# Designing a minibinder against a DUF3179 domain-containing protein

The target is a DUF3179 domain-containing protein from the Terrabacteria group, possibly a single domain of it.

Target sequence: MVLSRETGHDREYGRNPYVGYDDINRPPFLYTGPVIPNALPPTARVVTVDRGGEAVAYPYASLEQSRVVNDRVGGAPLVVLWTPGTASALDEYTVAGGRDVGSAGVFSTRVDGRALTFRFDGVRIVDDQTGSEWNGLGRAVGGGLAGRQLEPVVAIEHFWFSWAAFRPQTRVHQP

Starting binder sequence: NEQEEYRRKIRVQIGFLRNFRRDLIAVLGRIRRNGIGSEESREDIREALFIIDMMLSNAYNLGLMITEYIEVIRREQQ

Backbone model:
């Protein structure tokens, strides 16, 4: 078999560059524990939130498309804001497809005692309540809430195989 | 019991790390044989970096498991 740089795999799964890492039950993983939910490939990249007895995974591939996710985890509202990746001087050595993959910020949506909801309008991140513009770091940069900062929520980047073996009950967010 | 569940989960993550170490050793061996500047080694370098990223994710989860395991031990001693 002749493999290309991308190996033909779908970018929906967190930019897996290598065919050999697509099955948890074969080398190099050799997983022998309880069944992992088959919601994502083992090498899918996710950002996870684990609070209040609830765990949720947001796949990078989904965040790349939606740019903004409003959700409720552990009884409290949050927003996931995706910052797209950029090419770097080390693109050939960047694991996930040879490119900067982007990043997720997770934030509480409460401002002045009310929970905001957010959308990506194709250009900007905007909250539905005031129409203020926000950046990917949770800072309002325009509109009535300009200067405000959303409170960060603890969220960790993982590969699905490892997180799912740890927290098999994790809800995988679907758009 | 809950302590046994965490010990099992910890062993799984350690198992992943052992397998990744084996694969990384193999990749580094290929790079040495082919020369770090060769065309063959460019793909091997990407694979090595990918393995390292997977090991780091695994190590973080192991830390979380150990922290939770300690809490379980403390609760059951009270």
């Amino acid at each position: 078999m002749v493999l290309s740089r991308e190996t033909g795999h779908d970018r929906e799964y967190g930019r897996n560059p290598y065919v050999g890492y697509d099955d948890i039950n074969r080398p190099p993983f050799l997983y022998t524990g309880p069944v992992i939910p088959n919601a994502l490939p083992p090498t899918a990249r996710v950002v996870t939130v684990d609070r209040g007895g609830e765990a949720v995974a947001y796949p990078y591939a989904s965040l790349e498309q939606s740019r903004v996710v409003n959700d409720r985890v552990g009884g409290a509202p949050l927003v996931v804001l995706w910052t797209p990746g950029t090419a770097s001087a080390l693109d050939e050595y960047t694991v996930a497809g040879g490119r900067d993959v982007g990043s997720a910020g997770v934030f509480s949506t409460r401002v002045d005692g009310r929970a905001l909801t957010f959308r990506f309008d194709g250009v900007r991140i905007v909250d539905d309540q005031t129409g203020s513009e926000w950046n990917g770091l949770g800072r309002a940069v325009g509109g009535g809430l300009a200067g405000r900062q959303l409170e960060p929520v603890v969220a960790i980047e993982h590969f699905w195989f490892s997180w799912a073996a740890f927290r098999p009950q994790t809800r995988v967010h679907q758009p | 019991n809950e302590q046994e569940e965490y010990r099992r989960k910890i062993r799984v993550q350690i198992g992943f790390l052992r397998n990744f170490r084996r694969d990384l050793i193999a990749v580094l061996g290929r790079i040495r044989r082919n020369g770090i500047g060769s065309e063959e080694s460019r793909e091997d370098i990407r694979e090595a970096l990918f393995i390292i990223d997977m090991m780091l994710s695994n190590a973080y989860n192991l830390g979380l498991m150990i922290t939770e395991y300690i809490e379980v031990i403390r609760r059951e001693q009270q």

Nothing here was measured: every structure and every effect on binding is a computer prediction.

## Step 1: Y60A+M65K

Does Y60A+M65K give the target a stronger partner than the starting design? No, a far weaker one is predicted.

On the binder's second helix, Tyr60 lies against the target's Ile156 and His158, and Met65 against its Phe166. Alanine removes a ring, while lysine brings charge to a hydrophobic contact. The variant cannot be placed reliably on the target, and either change could be responsible.

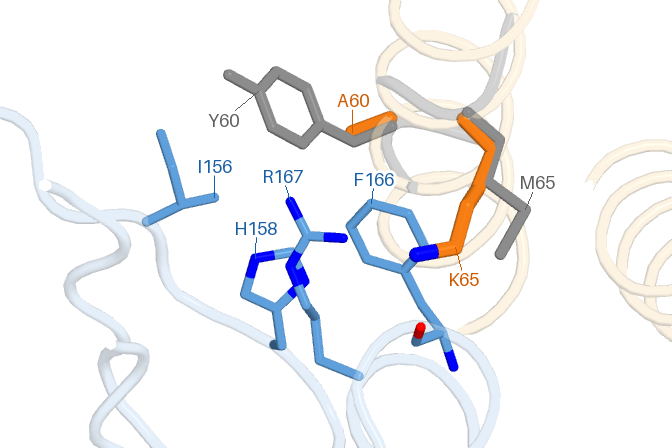
M65K and Y60A laid onto the earlier pose near target Ile156, His158 and Phe166, with old side chains gray, new ones orange and target residues blue. The close-ups each come from a single predicted structure, whose polar contacts are dashed; the text goes by what most predictions agree on, which may be fewer bonds.

## Step 2: D23R

Does D23R give this binder better affinity? Yes, predicted affinity is far better.

Asp23, on the first helix, only grazes the target's Tyr21 and Pro28. Arginine rests against Pro28, probably helped by its longer reach. Binder Asn19 trades its Pro28 contacts for target Leu30, while binder Phe16 gains target Ala165 and binder Glu47 gains target Tyr21. This variant becomes the parent sequence, on which further changes are made.

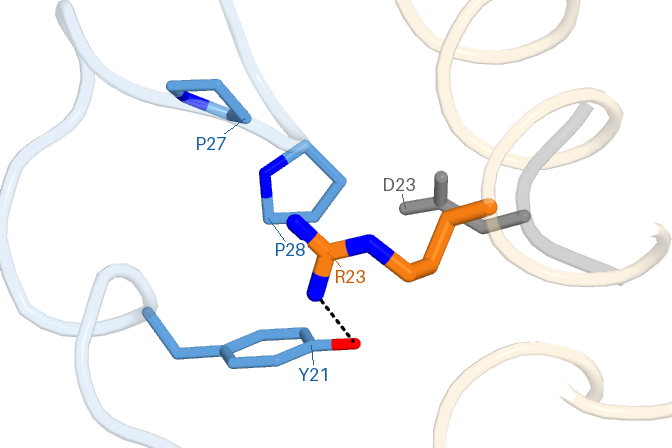
D23R with target Tyr21, Pro27 and Pro28.

## Step 3: Q13M+R23D

Is Q13M+R23D better, worse or the same as the parent sequence for binding? Far worse, by prediction.

Gln13, on the binder's first helix, hydrogen-bonds to both the backbone and side chain of target Ser162, a role methionine cannot fill. R23D also undoes the previous gain at target Pro28. No dependable binding pose emerges, and the pairing hides the cost of Q13M itself.

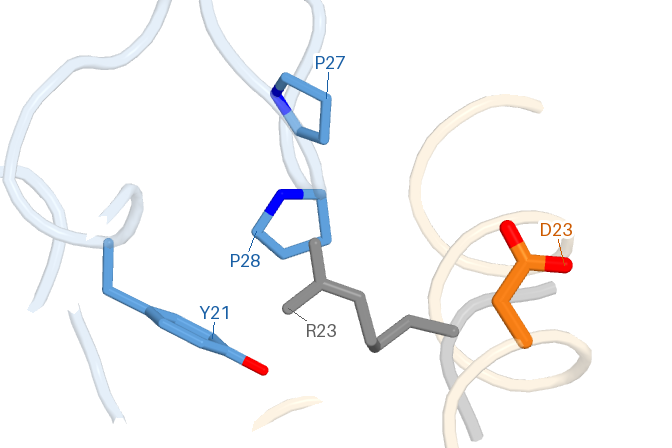
R23D laid onto the earlier pose, near target Tyr21 and Pro28.

## Step 4: V12I+N61L

Does V12I+N61L lose or gain affinity? It is predicted to gain.

Binder Ile12 leans on target Tyr31, just as valine did. On the second helix, Asn61 touches the target's His158 and hydrogen-bonds to its Ser162. Leucine gives up that bond but nestles against His158, Ser162, Trp163 and Phe166. A nonpolar side chain plausibly suits this aromatic patch, though neither change is tested alone. Both enter the parent sequence.

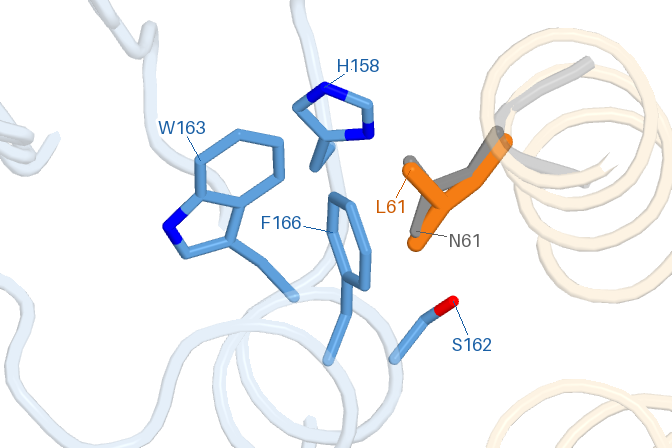
N61L with target His158, Ser162, Trp163 and Phe166.

## Step 5: K9F+D53E

Would K9F+D53E hurt the binder's grip? Yes, it is expected to weaken binding.

On the first helix, Phe9 still touches target Phe166 but loses lysine's hydrogen bond to that residue's backbone. On the second, Glu53 keeps aspartate's contact with target Phe159 and adds a salt bridge to target Arg45. The bridge from binder Arg42 to target Glu92 disappears. A new charge pair evidently does not guarantee a net gain, and neither change is kept.

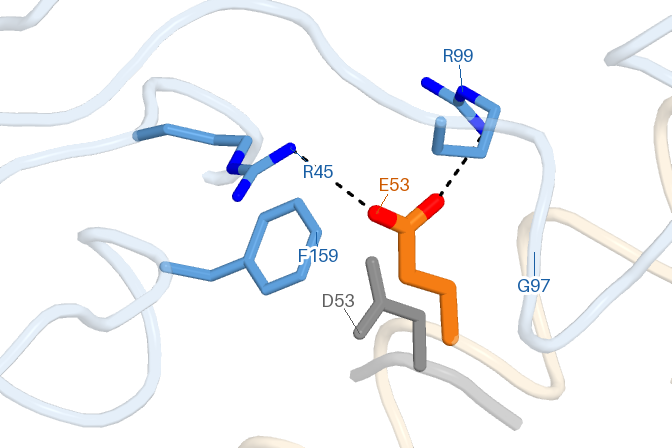
D53E with target Arg45 and Phe159.

## Step 6: F16V

Does F16V make a stronger partner for the target? No, a much weaker one in the model.

Phe16 projects from the binder's first helix among the target's Phe29, Tyr31, Phe161 and Ala165. Valine is hydrophobic too, but probably too short to span this cluster, and the variant finds no reliable pose.

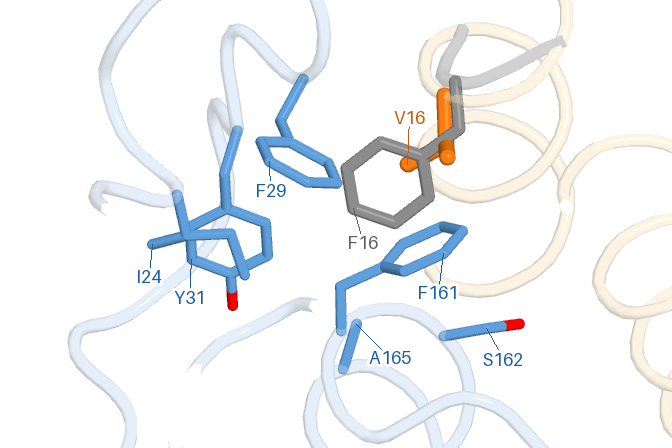
F16V laid onto the earlier pose, among target Phe29, Tyr31, Phe161 and Ala165.

## Step 7: F16M

Does F16M offer better affinity than the parent sequence? No, computed affinity is far poorer.

Methionine is longer than valine and also nonpolar, yet the binder's placement is again uncertain. Its flexible chain apparently cannot replace a broad, flat ring against the target's Phe29, Tyr31 and Phe161.

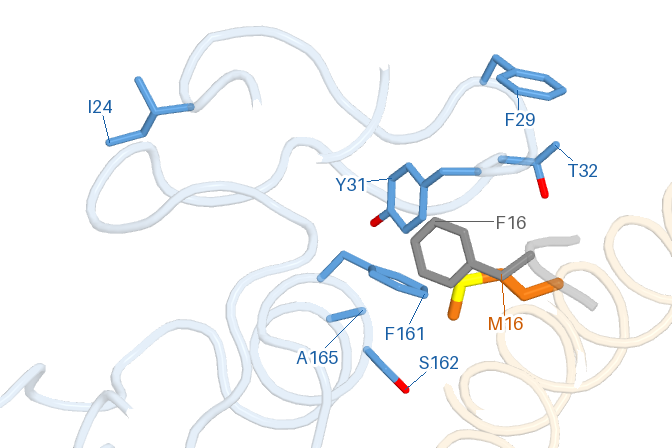
F16M with target Phe29, Tyr31, Phe161 and Ala165.

## Step 8: F20L

Is F20L better, worse or the same for binding? The prediction is far worse.

Binder Phe20, one helical turn from Phe16, presses on the target's Pro28, Phe29 and Phe161. Leucine yields no trustworthy pose. Aromatic rings pair well with proline and with other rings, which may be why this seemingly mild change costs so much.

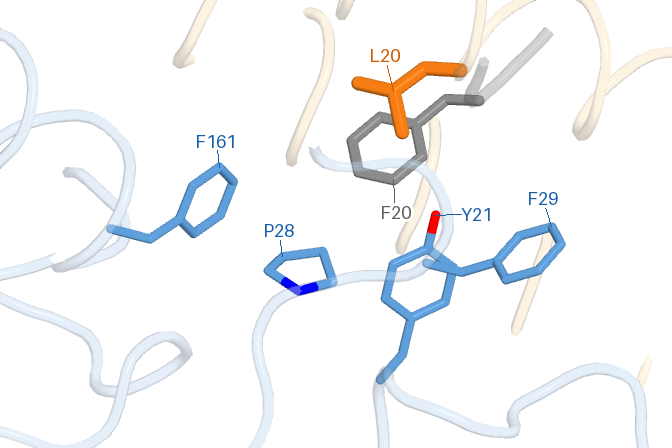
F20L with target Pro28, Phe29 and Phe161.

## Step 9: F16N

Does F16N lose or gain affinity? It is predicted to lose heavily.

Asparagine offers a small polar amide to the target cluster around Phe29, Tyr31 and Phe161, and no convincing complex forms. Taken with valine and methionine, this suggests that binder position 16 depends on phenylalanine's size and shape as well as its hydrophobicity.

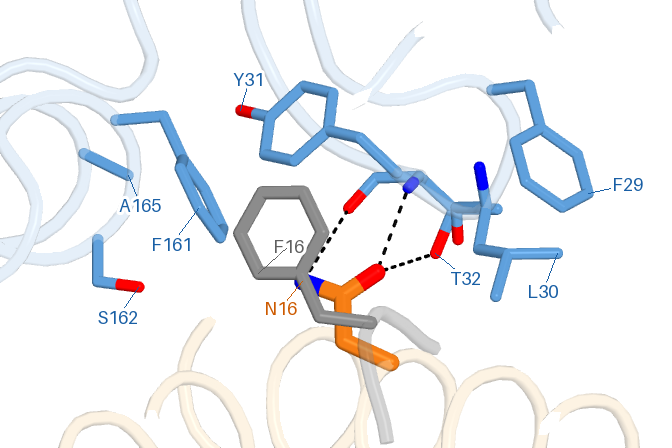
F16N with target Phe29, Tyr31 and Phe161.

## Step 10: E40D

Would E40D hurt the binder's grip? No, modelled binding holds about steady.

Neither glutamate nor aspartate at this second-helix position makes lasting contact with the target. The salt bridge from binder Arg42 to target Glu92 vanishes again, this time without evident cost, so it is probably dispensable. The parent sequence keeps Glu40.

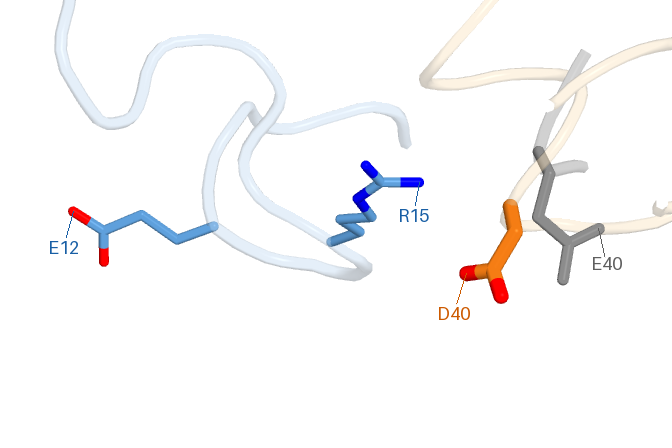
E40D with target Glu12 and Arg15.

## Step 11: E47V

Does E47V give the target a stronger partner? No, a far weaker one is expected.

Glu47, on the binder's second helix, lies against target Tyr21 and hydrogen-bonds to it. Valine does neither and merely brushes target Val19. Binder Arg23 also loses the hydrogen bond it makes to Tyr21 in the parent sequence, and binder Asn19 slips from target Leu30 to Pro28. Glu47 seems to support a small polar network.

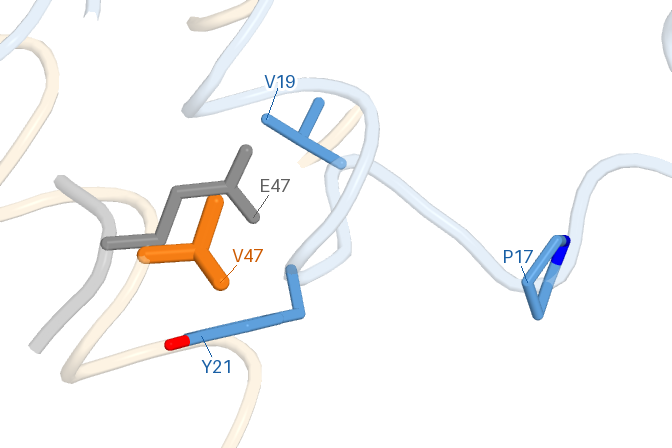
E47V with target Pro17, Val19 and Tyr21.

## Step 12: I51K

Does I51K bring better affinity? No, predicted affinity is much poorer.

Ile51, on the binder's second helix, hardly reaches target Tyr21, yet with lysine there the model cannot settle on a pose. The contacts do not explain this. Perhaps the charge disturbs packing within the binder itself.

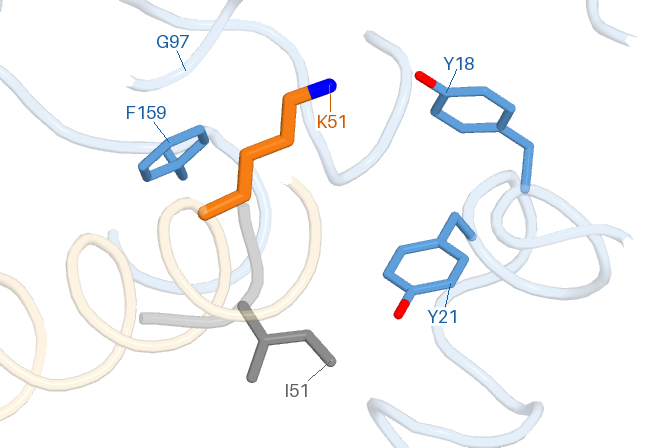
I51K laid onto the earlier pose, near target Tyr18, Tyr21 and Phe159.

## Step 13: Q13M+S57D

Is Q13M+S57D better, worse or the same as the parent sequence? Its computed binding is far worse.

Methionine again removes the means for binder Gln13's hydrogen bonds to target Ser162. Aspartate adds charge on the second helix, where the small Ser57 sits against target Phe159. No reliable pose results, and this pair alone cannot tell us which change matters more.

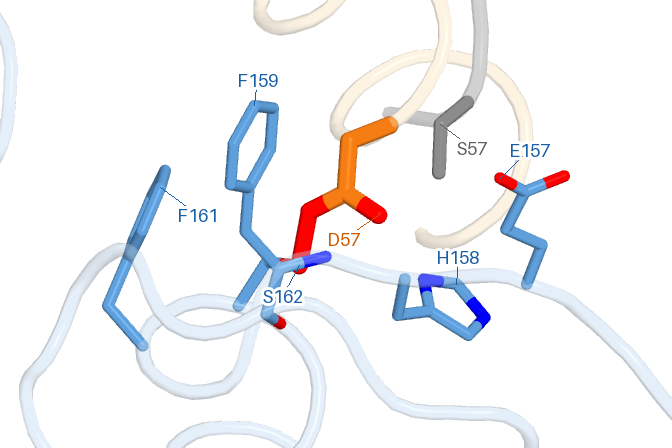
S57D with target His158, Phe159 and Ser162.

## Step 14: L61P

Does L61P lose or gain affinity? The model predicts a large loss.

Proline keeps leucine's contacts with the target's His158 and Phe166 but leaves Ser162 and Trp163. Binder Tyr6 and Lys9 come away from Phe166, and new contacts from binder Ser57, Tyr60 and Leu64 do not compensate. Lacking a backbone amide hydrogen, proline may also strain the second helix.

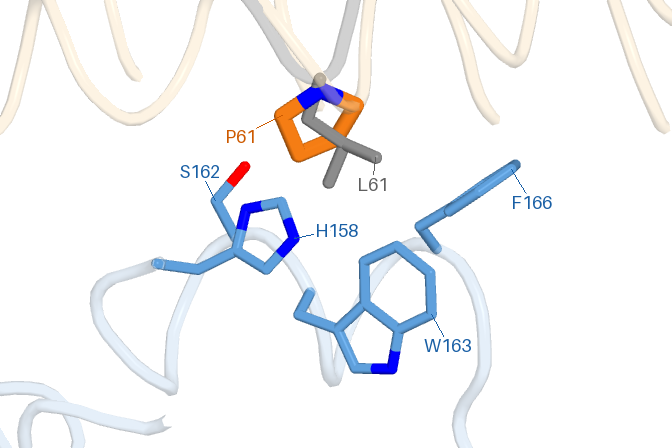
L61P with target His158, Ser162, Trp163 and Phe166.

## Step 15: K9F

Would K9F on its own hurt the binder's grip? Yes, it is predicted to weaken binding greatly.

Binder Lys9 sits near the like charge of target Arg167, so replacing it might look attractive. But it also hydrogen-bonds to the backbone of target Phe166, which a phenylalanine side chain cannot do, and the variant has no dependable pose. The smaller loss in step 5 hints that D53E partly offsets this change.

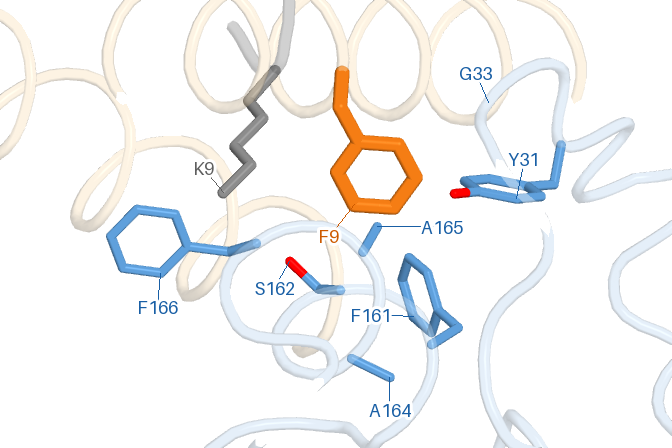
K9F laid onto the earlier pose, near target Ala165 and Phe166.

## Step 16: K9R+S57D

Does K9R+S57D give the target a stronger partner? No, a roughly equivalent one is predicted.

Binder Arg9 preserves the hydrogen bond to target Phe166's backbone and touches target Pro168, still close to Arg167. Binder Asp57 stays against target Phe159 and adds hydrogen bonds to its backbone and to target His158. Binder Tyr60 and Leu64 gain contacts, while Tyr6 and Arg42 lose some. The two changes could be offsetting each other, but tolerance of Asp57 here casts suspicion on Q13M in step 13. The parent sequence stays.

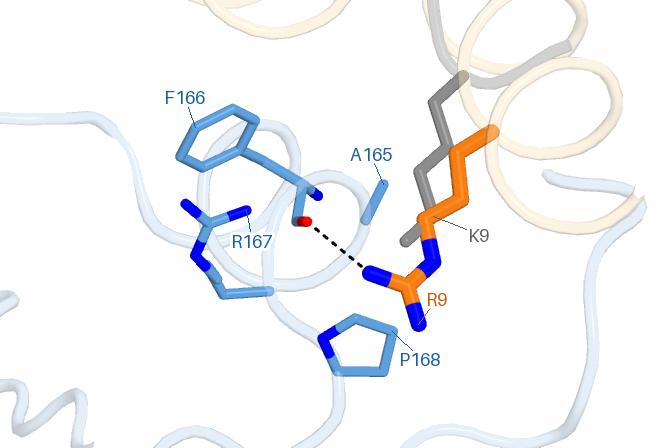
K9R with target Phe166, Arg167 and Pro168.

## Step 17: E47K

Does E47K give this binder better affinity? No, modelled affinity is far poorer.

Lysine loses binder Glu47's hold on target Tyr21 and only skims target Asp22. The pose shifts: binder Arg8 leaves target Pro34, and binder Asn19 leaves target Phe29 and Leu30. As with valine, losing the glutamate's hydrogen bond is a likely contributor.

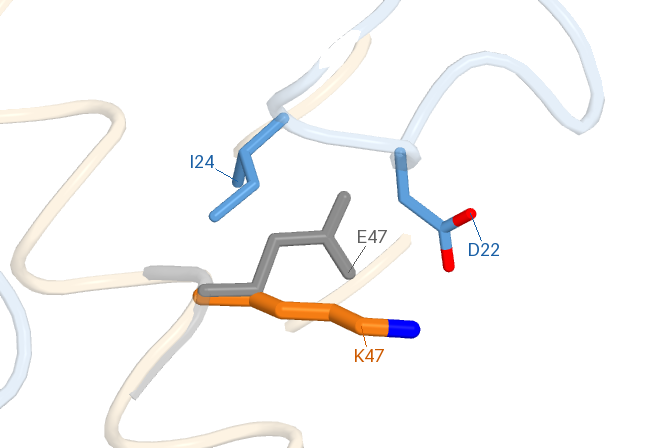
E47K near target Asp22 and Ile24, with the old binder laid onto the new pose.

## Step 18: F50E

Is F50E better, worse or the same for binding? Far worse, according to the prediction.

Phe50, on the binder's second helix, fits among the target's Tyr21, Thr43 and Phe159. Glutamate abandons these for target Pro17, and contacts of binder Tyr6 and Asn19 on the first helix also go. A carboxylate is probably a poor match for this largely aromatic surface.

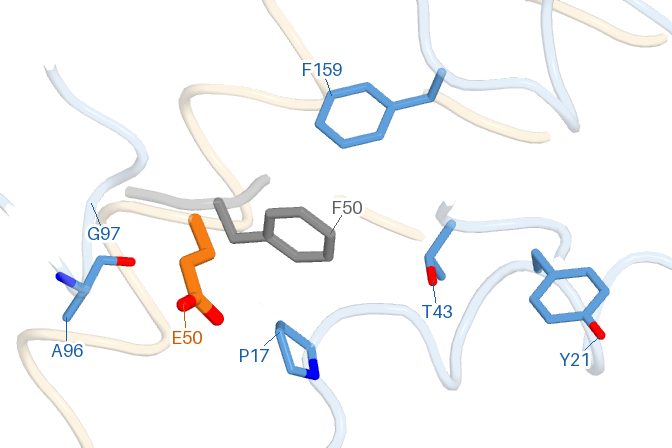
F50E with target Pro17, Tyr21, Thr43 and Phe159.

## What this target wants from a binder

The best design is the one from step 4, carrying V12I+D23R+N61L. Its modelled interface is confident, and it is predicted to bind far better than the starting design.

Final binder sequence: NEQEEYRRKIRIQIGFLRNFRRRLIAVLGRIRRNGIGSEESREDIREALFIIDMMLSNAYLLGLMITEYIEVIRREQQ

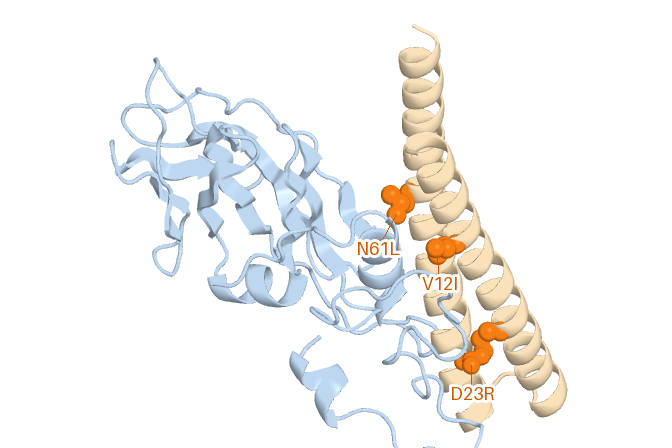
The whole final complex, with the target pale blue, the binder pale orange and side chains that differ from the start as orange spheres.

The predictions favor an aromatic core: binder Phe16 and Phe20 against the target's Phe29 and Phe161, and binder Phe50 against its Tyr21 and Phe159. They also favor nonpolar side chains at binder position 61, beside target Trp163 and Phe166, and position 12, on target Tyr31, although Leu61 and Ile12 earn their credit only together.

Around that core, the model prefers particular polar partners. Binder Arg23 reaches target Pro28 and joins binder Glu47 in hydrogen-bonding to target Tyr21. Binder position 9 appears to need a long hydrogen-bond donor, lysine or possibly arginine, for the backbone of target Phe166. Binder Gln13, Tyr60 and Met65 look worth keeping, though none was changed alone.

The predictions argue against replacing the core rings with smaller or polar groups, putting valine or lysine at binder position 47, phenylalanine at 9, lysine at 51 or proline at 61. Extra hydrogen bonds and salt bridges do not by themselves ensure better predicted binding.